Scientist: The target is a bacterial ABM domain-containing protein.

Target sequence: MATAVVVQYRTRPGAAEENQRSIERVFGELAELHPEGLRYTALRMPDGVGFVHVAIVEGETALTDLPAFREFQAGAADRMAEPPVVTRAAVIGAYHP

Starting binder: SSLETLYRDFVAQAREIIEAIKNAKDPETRRRAIEKLKRAIAWYRAMAKLYKLLKEDQKEKQQ

Computed backbone of the complex, before any changes:
Amino acid sequence: MATAVVVQYRTRPGAAEENQRSIERVFGELAELHPEGLRYTALRMPDGVGFVHVAIVEGETALTDLPAFREFQAGAADRMAEPPVVTRAAVIGAYHP
Amino acid sequence: SSLETLYRDFVAQAREIIEAIKNAKDPETRRRAIEKLKRAIAWYRAMAKLYKLLKEDQKEKQQ
């Protein structure tokens, strides 16, 4: 059974746009690399500062090898209003159109 | 590995912040650098927990 990881956090109000831009750079690299065994969605919540990342990983993840992901992580702590919440969940269903 | 990369990047970040603490010109600058270090540590701990959980899942599945 695949494991989903949910990371939830809020940025400081002035940091949300940079946070989103750094995430968009990650997805740009993923679109070119197209790694196997990774399904990854990043969401910006309606309040403008909440972010939710859902990742389903089967095997070794390529994320930490991506320059953009390392840049995202390097800046993330400074952008956070509070510590992130990390949750492991069992995947009970997933659909791709 | 993801844990090794995370740790190395965290150490580099923490070292820079620690230098800012040491070089702080006034108490407010030092206080802000200390808060920045606390946030970096909190992020590292959360992400380390994440990667440890993923590594444990892969080990269990392969057995």
């Amino acid at each position: 059974m695949a494991t989903a990881v949910v990371v939830q956090y809020r940025t400081r109000p002035g940091a949300a746009e940079e946070n989103q831009r750094s995430i968009e750079r990650v997805f740009g690299e993923l679109a070119e690399l197209h790694p196997e065994g990774l399904r990854y969605t990043a969401l910006r919540m309606p309040d403008g500062v909440g972010f939710v990342h859902v990742a389903i990983v089967e095997g070794e993840t390529a994320l930490t090898d991506l320059p953009a992901f390392r840049e995202f992580q390097a800046g993330a702590a400074d952008r956070m209003a509070e510590p992130p919440v990390v949750t492991r969940a069992a995947v009970i269903g997933a659909y791709h159109p | 590995s993801s844990l090794e990369t995370l740790y190395r990047d965290f150490v580099a970040q923490a070292r820079e912040i620690i230098e800012a603490i040491k070089n702080a010109k006034d108490p407010e600058t030092r206080r802000r650098a200390i808060e920045k270090l606390k946030r970096a540590i909190a992020w590292y701990r959360a992400m380390a927990k994440l990667y440890k959980l993923l590594k444990e899942d892969q080990k269990e599945k392969q057995q």

Colleague: All structures and outcomes here are computed predictions, with no experimental support.

Scientist: The first round changes binder Y to S at position 51. The tyrosine rests against target T64 and hydrogen-bonds to Q73. What happens?

Colleague: Predicted stability stays about the same, so the starting design remains the incumbent, our best so far. Serine makes no lasting contact, which suggests the tyrosine contributes little here.

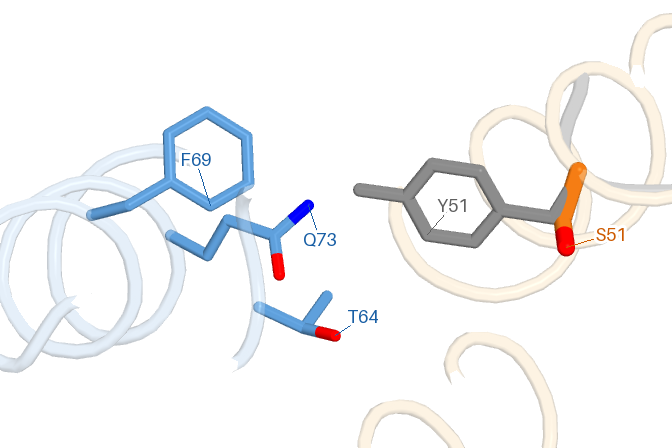
Y to S at binder position 51 near target T64, F69 and Q73, with the old side chain gray, the new one orange and target residues blue. Only one of the repeated predictions is pictured each time, with dashes for its possible hydrogen bonds; the discussion ignores those that don't recur across predictions.

Scientist: Next come L to Y at position 54 and D to P at 57. The leucine touches target V5 and V57, while the aspartate hydrogen-bonds to T3 and pairs with R88.

Colleague: Together they are predicted to destabilize the complex, and are dropped. The binder has no reliable placement. Proline may disrupt its second helix, though the bulkier tyrosine could also contribute.

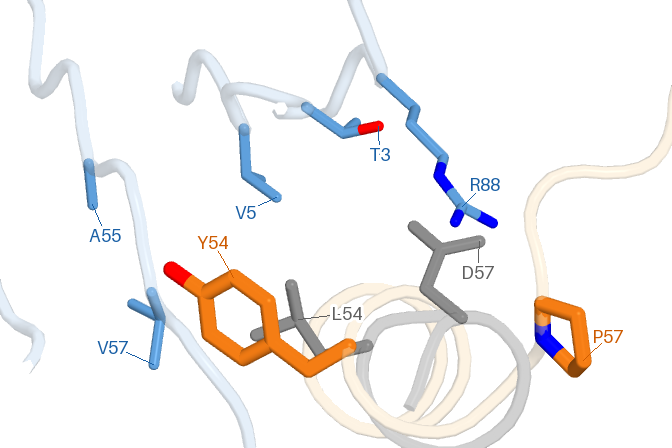
L to Y at 54 and D to P at 57, near target T3, V5, V57 and R88.

Scientist: What about D to E at position 9, which forms a salt bridge with target R70, plus Y to T at 51, beside target T64 and Q73?

Colleague: The complex is predicted to be about as stable, and the incumbent stays. Glutamate only grazes target A74, and threonine has no steady partner, so neither original interaction looks essential.

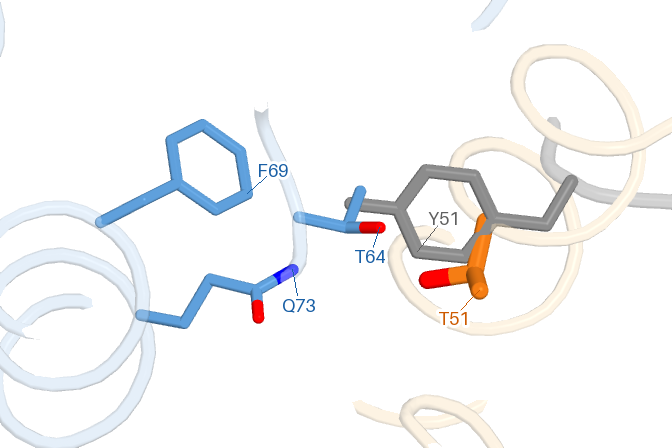
Y to T at 51, near target T64, F69 and Q73.

Scientist: And Y to L at position 51 alone, again replacing the ring that meets target T64 and Q73?

Colleague: Predicted stability hardly moves, so tyrosine stays. Leucine just brushes target T64. This position seems to accept both polar and greasy side chains.

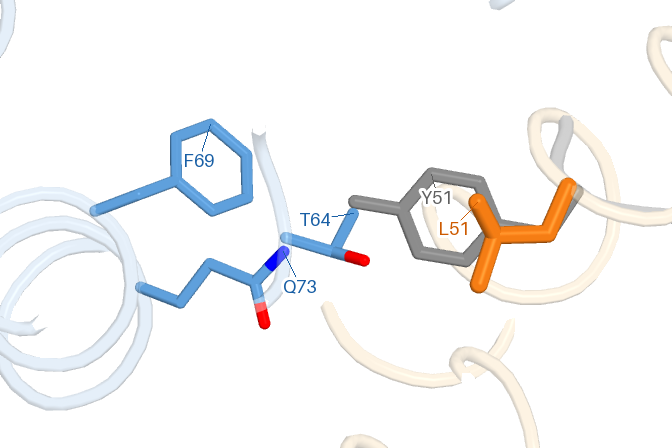
Y to L at 51, near target T64, F69 and Q73.

Scientist: Now R to N at position 39 and L to I at 54. The arginine touches target A77 and pairs with D78, and the leucine meets target V5 and V57.

Colleague: The pair is neutral in the prediction and isn't kept. Asparagine hydrogen-bonds to the backbone of target A77 and M80, perhaps offsetting the lost salt bridge, while isoleucine still reaches V57.

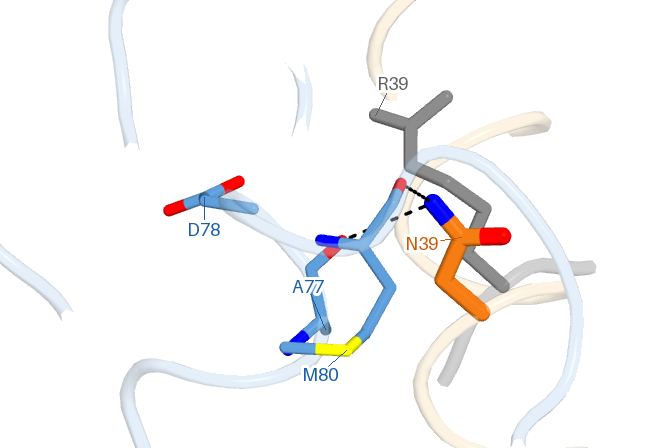
R to N at 39, near target A77, D78 and M80.

Scientist: How about L to D at position 50 with Y to F at 51? The leucine lies against target V5 and V86, the tyrosine against T64 and Q73.

Colleague: That is predicted to destabilize the complex, so the incumbent stands. No dependable binding arrangement emerges. Since position 51 tolerates other substitutions, I suspect the cost of burying a charge among valines.

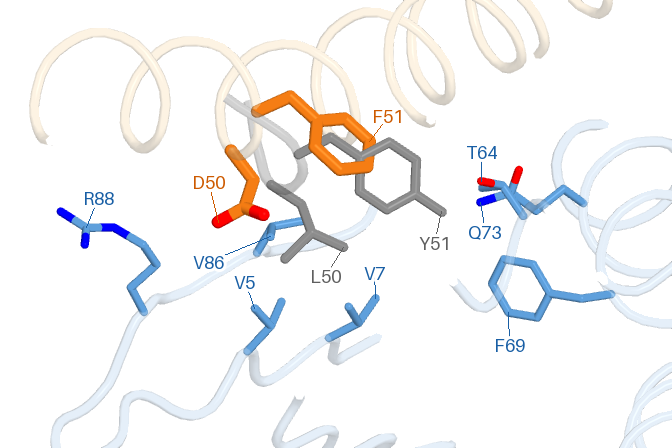
L to D at 50 and Y to F at 51, near target V5, T64, Q73 and V86.

Scientist: Then L to F at position 50 alone, at that same contact with target V5 and V86?

Colleague: It is predicted to stabilize the complex greatly, and becomes the incumbent. The ring touches target V5, V7, A55 and F69, probably filling the hydrophobic space between strands and helix more fully than leucine. Binder W43 also gains contact with target Y9 and a hydrogen bond to the Q73 backbone.

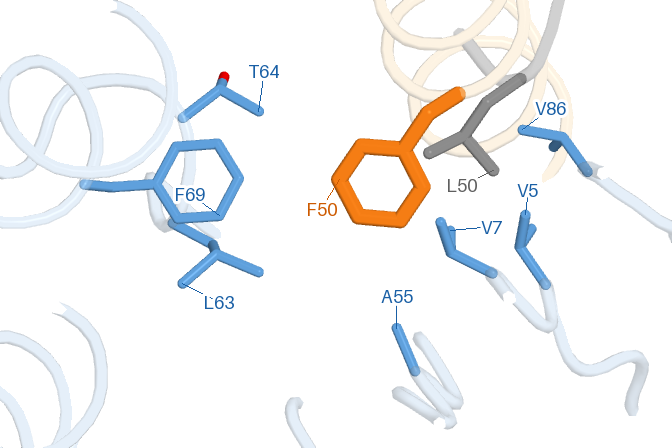
L to F at 50, near target V5, V7, A55 and F69.

Scientist: On that design, take K to R at position 36 and D to A at 57. The lysine pairs with target D78, and the aspartate bonds with target T3 and R88.

Colleague: These substitutions are predicted to stabilize the complex, and both carry forward. Arginine keeps the salt bridge, while alanine nestles against target T3 and V57. A small, helix-favoring residue may suit that spot, but the two effects can't be separated.

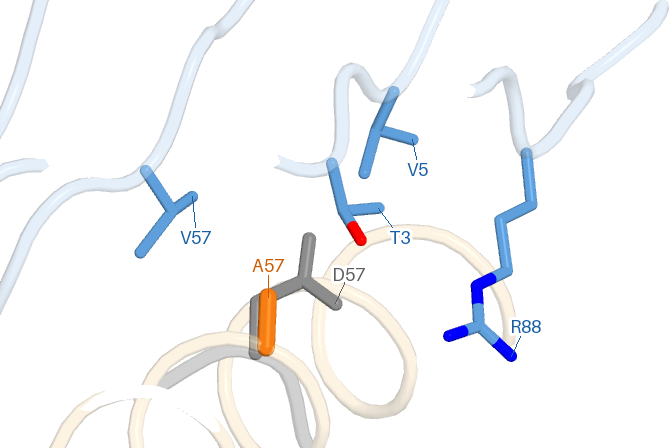
D to A at 57, near target T3, V5, V57 and R88.

Scientist: Next are L to I at position 54 and K to D at 61. The leucine now only skims target V5, A55, V57 and T64, and the lysine touches target E58.

Colleague: No real change in stability is predicted, so neither is kept. Isoleucine meets target V57, and aspartate lies against target E58 and G59, covering much the same ground.

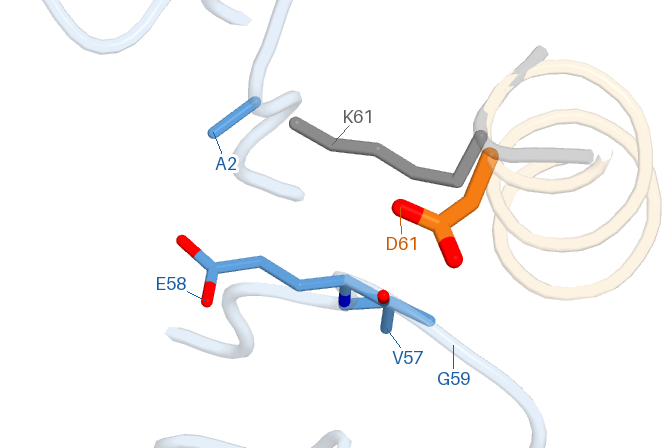
K to D at 61, near target V57, E58 and G59.

Scientist: What does L to F at position 6 do? That leucine, in the binder's first helix, leans on target Q73.

Colleague: It leaves predicted stability about level, and leucine stays. The ring meets the same glutamine, apparently finding no extra space to fill.

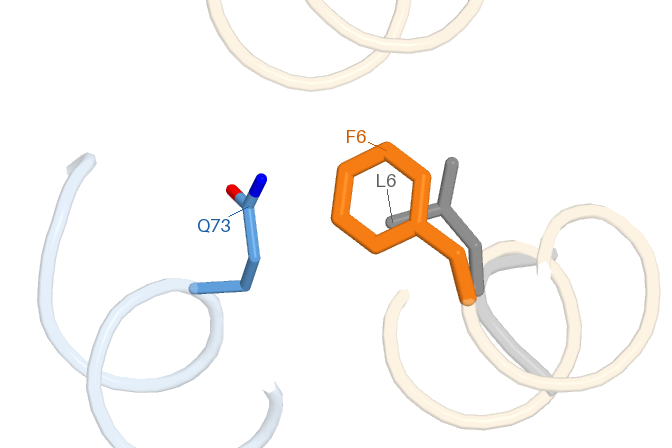
L to F at 6, near target Q73.

Scientist: Suppose it's L to P at position 6, beside target Q73, with L to F at 53, which touches target V5 and R88?

Colleague: The prediction is a destabilized complex, so both are discarded. Phenylalanine adds target V86 and T87, but proline loses contact, and binder S2 loses its hydrogen bonds to target T64 and D65. Proline may distort the first helix.

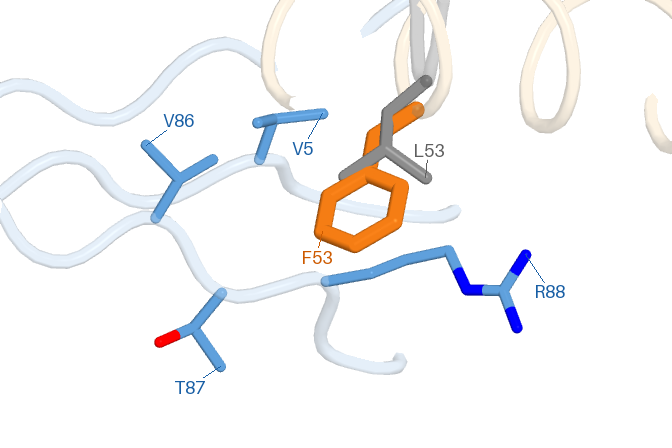
L to F at 53, near target V5, V86, T87 and R88.

Scientist: Now Q to E at position 58 and K to A at 61. The glutamine touches target E60, and the lysine target E58.

Colleague: This pair is predicted to stabilize the complex, giving a new incumbent. The glutamate lies along target V57, G59, E60 and T61, hydrogen-bonding to T61's side chain and backbone. Alanine still touches target E58. Anchoring that loop plausibly helps, though neither substitution is tried alone.

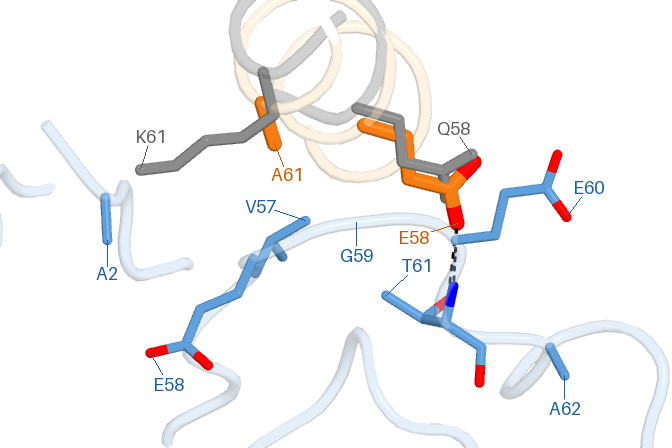
Q to E at 58 and K to A at 61, near target E58, G59, E60 and T61.

Scientist: And E to H at binder position 58, replacing the glutamate that bonds to target T61?

Colleague: Histidine is predicted to destabilize the complex, so glutamate stays. It hydrogen-bonds to the backbone of target G59 and E60 but loses T61, which supports a role for the threonine bonds.

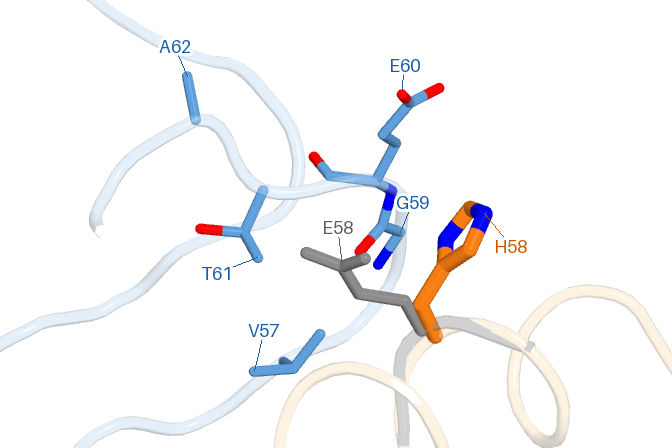
E to H at 58, near target G59, E60 and T61.

Scientist: What of M to G at position 47 with F to D at 50? The methionine touches target F69, and the phenylalanine touches V5, V7, L63, F69 and V86.

Colleague: They are predicted to destabilize the complex severely, and are dropped. The binder can't be placed with confidence. Aspartate probably clashes with the hydrophobic character of the patch, and glycine may loosen the helix.

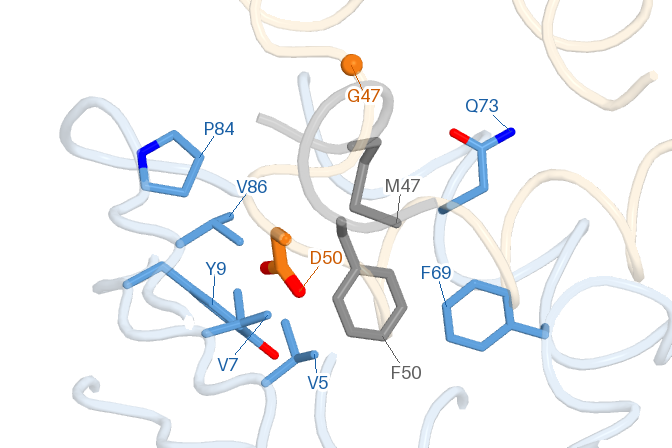
M to G at 47 and F to D at 50, overlaid on the earlier design's pose near target V5, V7, F69 and V86.

Scientist: Next, W to T at position 43 and E to Q at 60. The tryptophan spans target Y9, F72, A76, A77, M80 and P84 and bonds to the Q73 backbone. The glutamate pairs with target R88.

Colleague: Predicted stability is essentially unchanged, and the incumbent holds. Threonine retains target A76, A77 and P84, while glutamine has no steady partner. The contacts don't explain why losing so much costs so little.

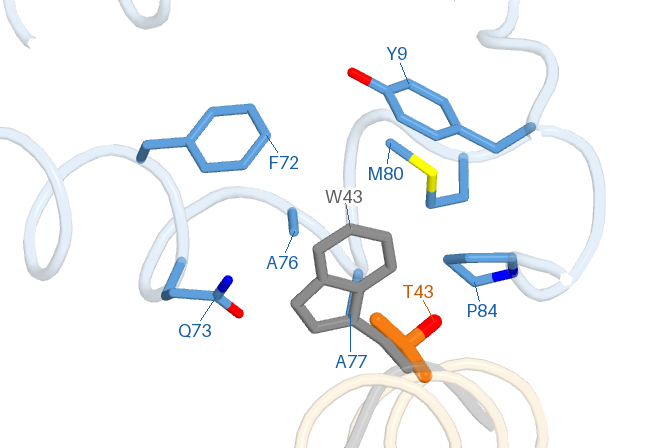
W to T at 43, near target Y9, F72, A76, A77 and P84.

Scientist: How about R to L at position 36, which pairs with target D78, and Y to I at 51, which now touches target T64 and F69?

Colleague: That round is predicted to destabilize the complex and isn't kept. Leucine touches target D78 without a salt bridge, and isoleucine keeps only T64. Losing either the charge pair or the F69 contact could be responsible.

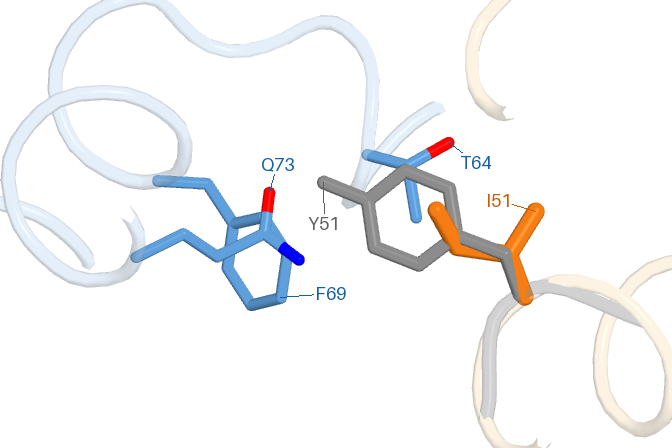
Y to I at 51, near target T64, F69 and Q73.

Scientist: And R to Y at position 36 with E to W at 60? The old residues form salt bridges with target D78 and R88, respectively.

Colleague: A large destabilization is predicted, so the incumbent stays. With no trustworthy placement, the cause is uncertain. Swapping charged residues for bulky rings at both ends of the interface may spoil the fit.

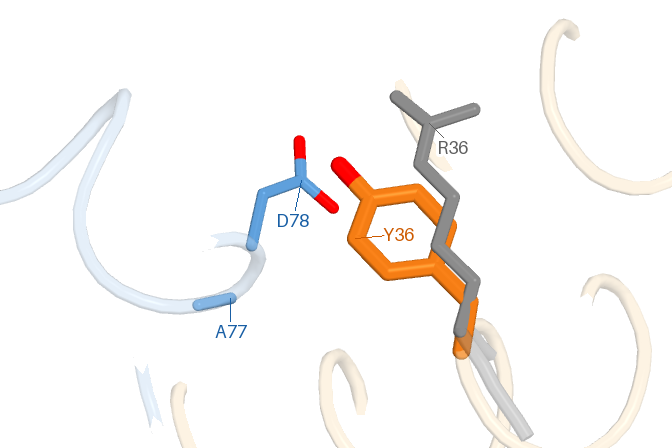
R to Y at 36, overlaid on the earlier design's pose near target A77 and D78.

Scientist: Which design is best overall?

Colleague: The binder carrying R36, F50, A57, E58 and A61. Its interface is confidently modelled, and its complex is predicted to be far more stable than the starting one.

Final binder: SSLETLYRDFVAQAREIIEAIKNAKDPETRRRAIERLKRAIAWYRAMAKFYKLLKEAEKEAQQ

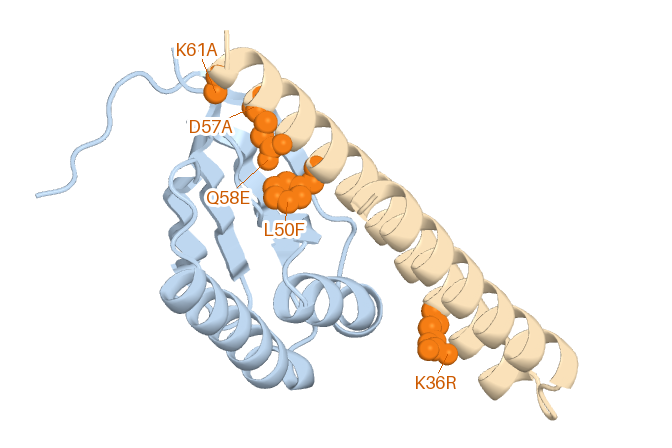
The final complex, with the target pale blue, the binder pale orange and side chains that differ from the start as orange spheres.

Scientist: So what does this target want from a binder?

Colleague: Above all, the predictions favor a large hydrophobic side chain, phenylalanine, at binder position 50, facing target V5, V7 and F69. They also favor glutamate at 58, accepting hydrogen bonds from target T61. Arginine at 36, opposite target D78, and small alanines at 57 and 61 belong to the favored combinations, although their individual contributions are unresolved.

Binder positions 9, 39, 43, 51 and 54 each tolerate some substitutions, so a visible contact need not be an essential one. Judging from paired substitutions, the predictions argue against aspartate at 50, proline or glycine within the helices, and bulky aromatics replacing the charges at 36 and 60 together.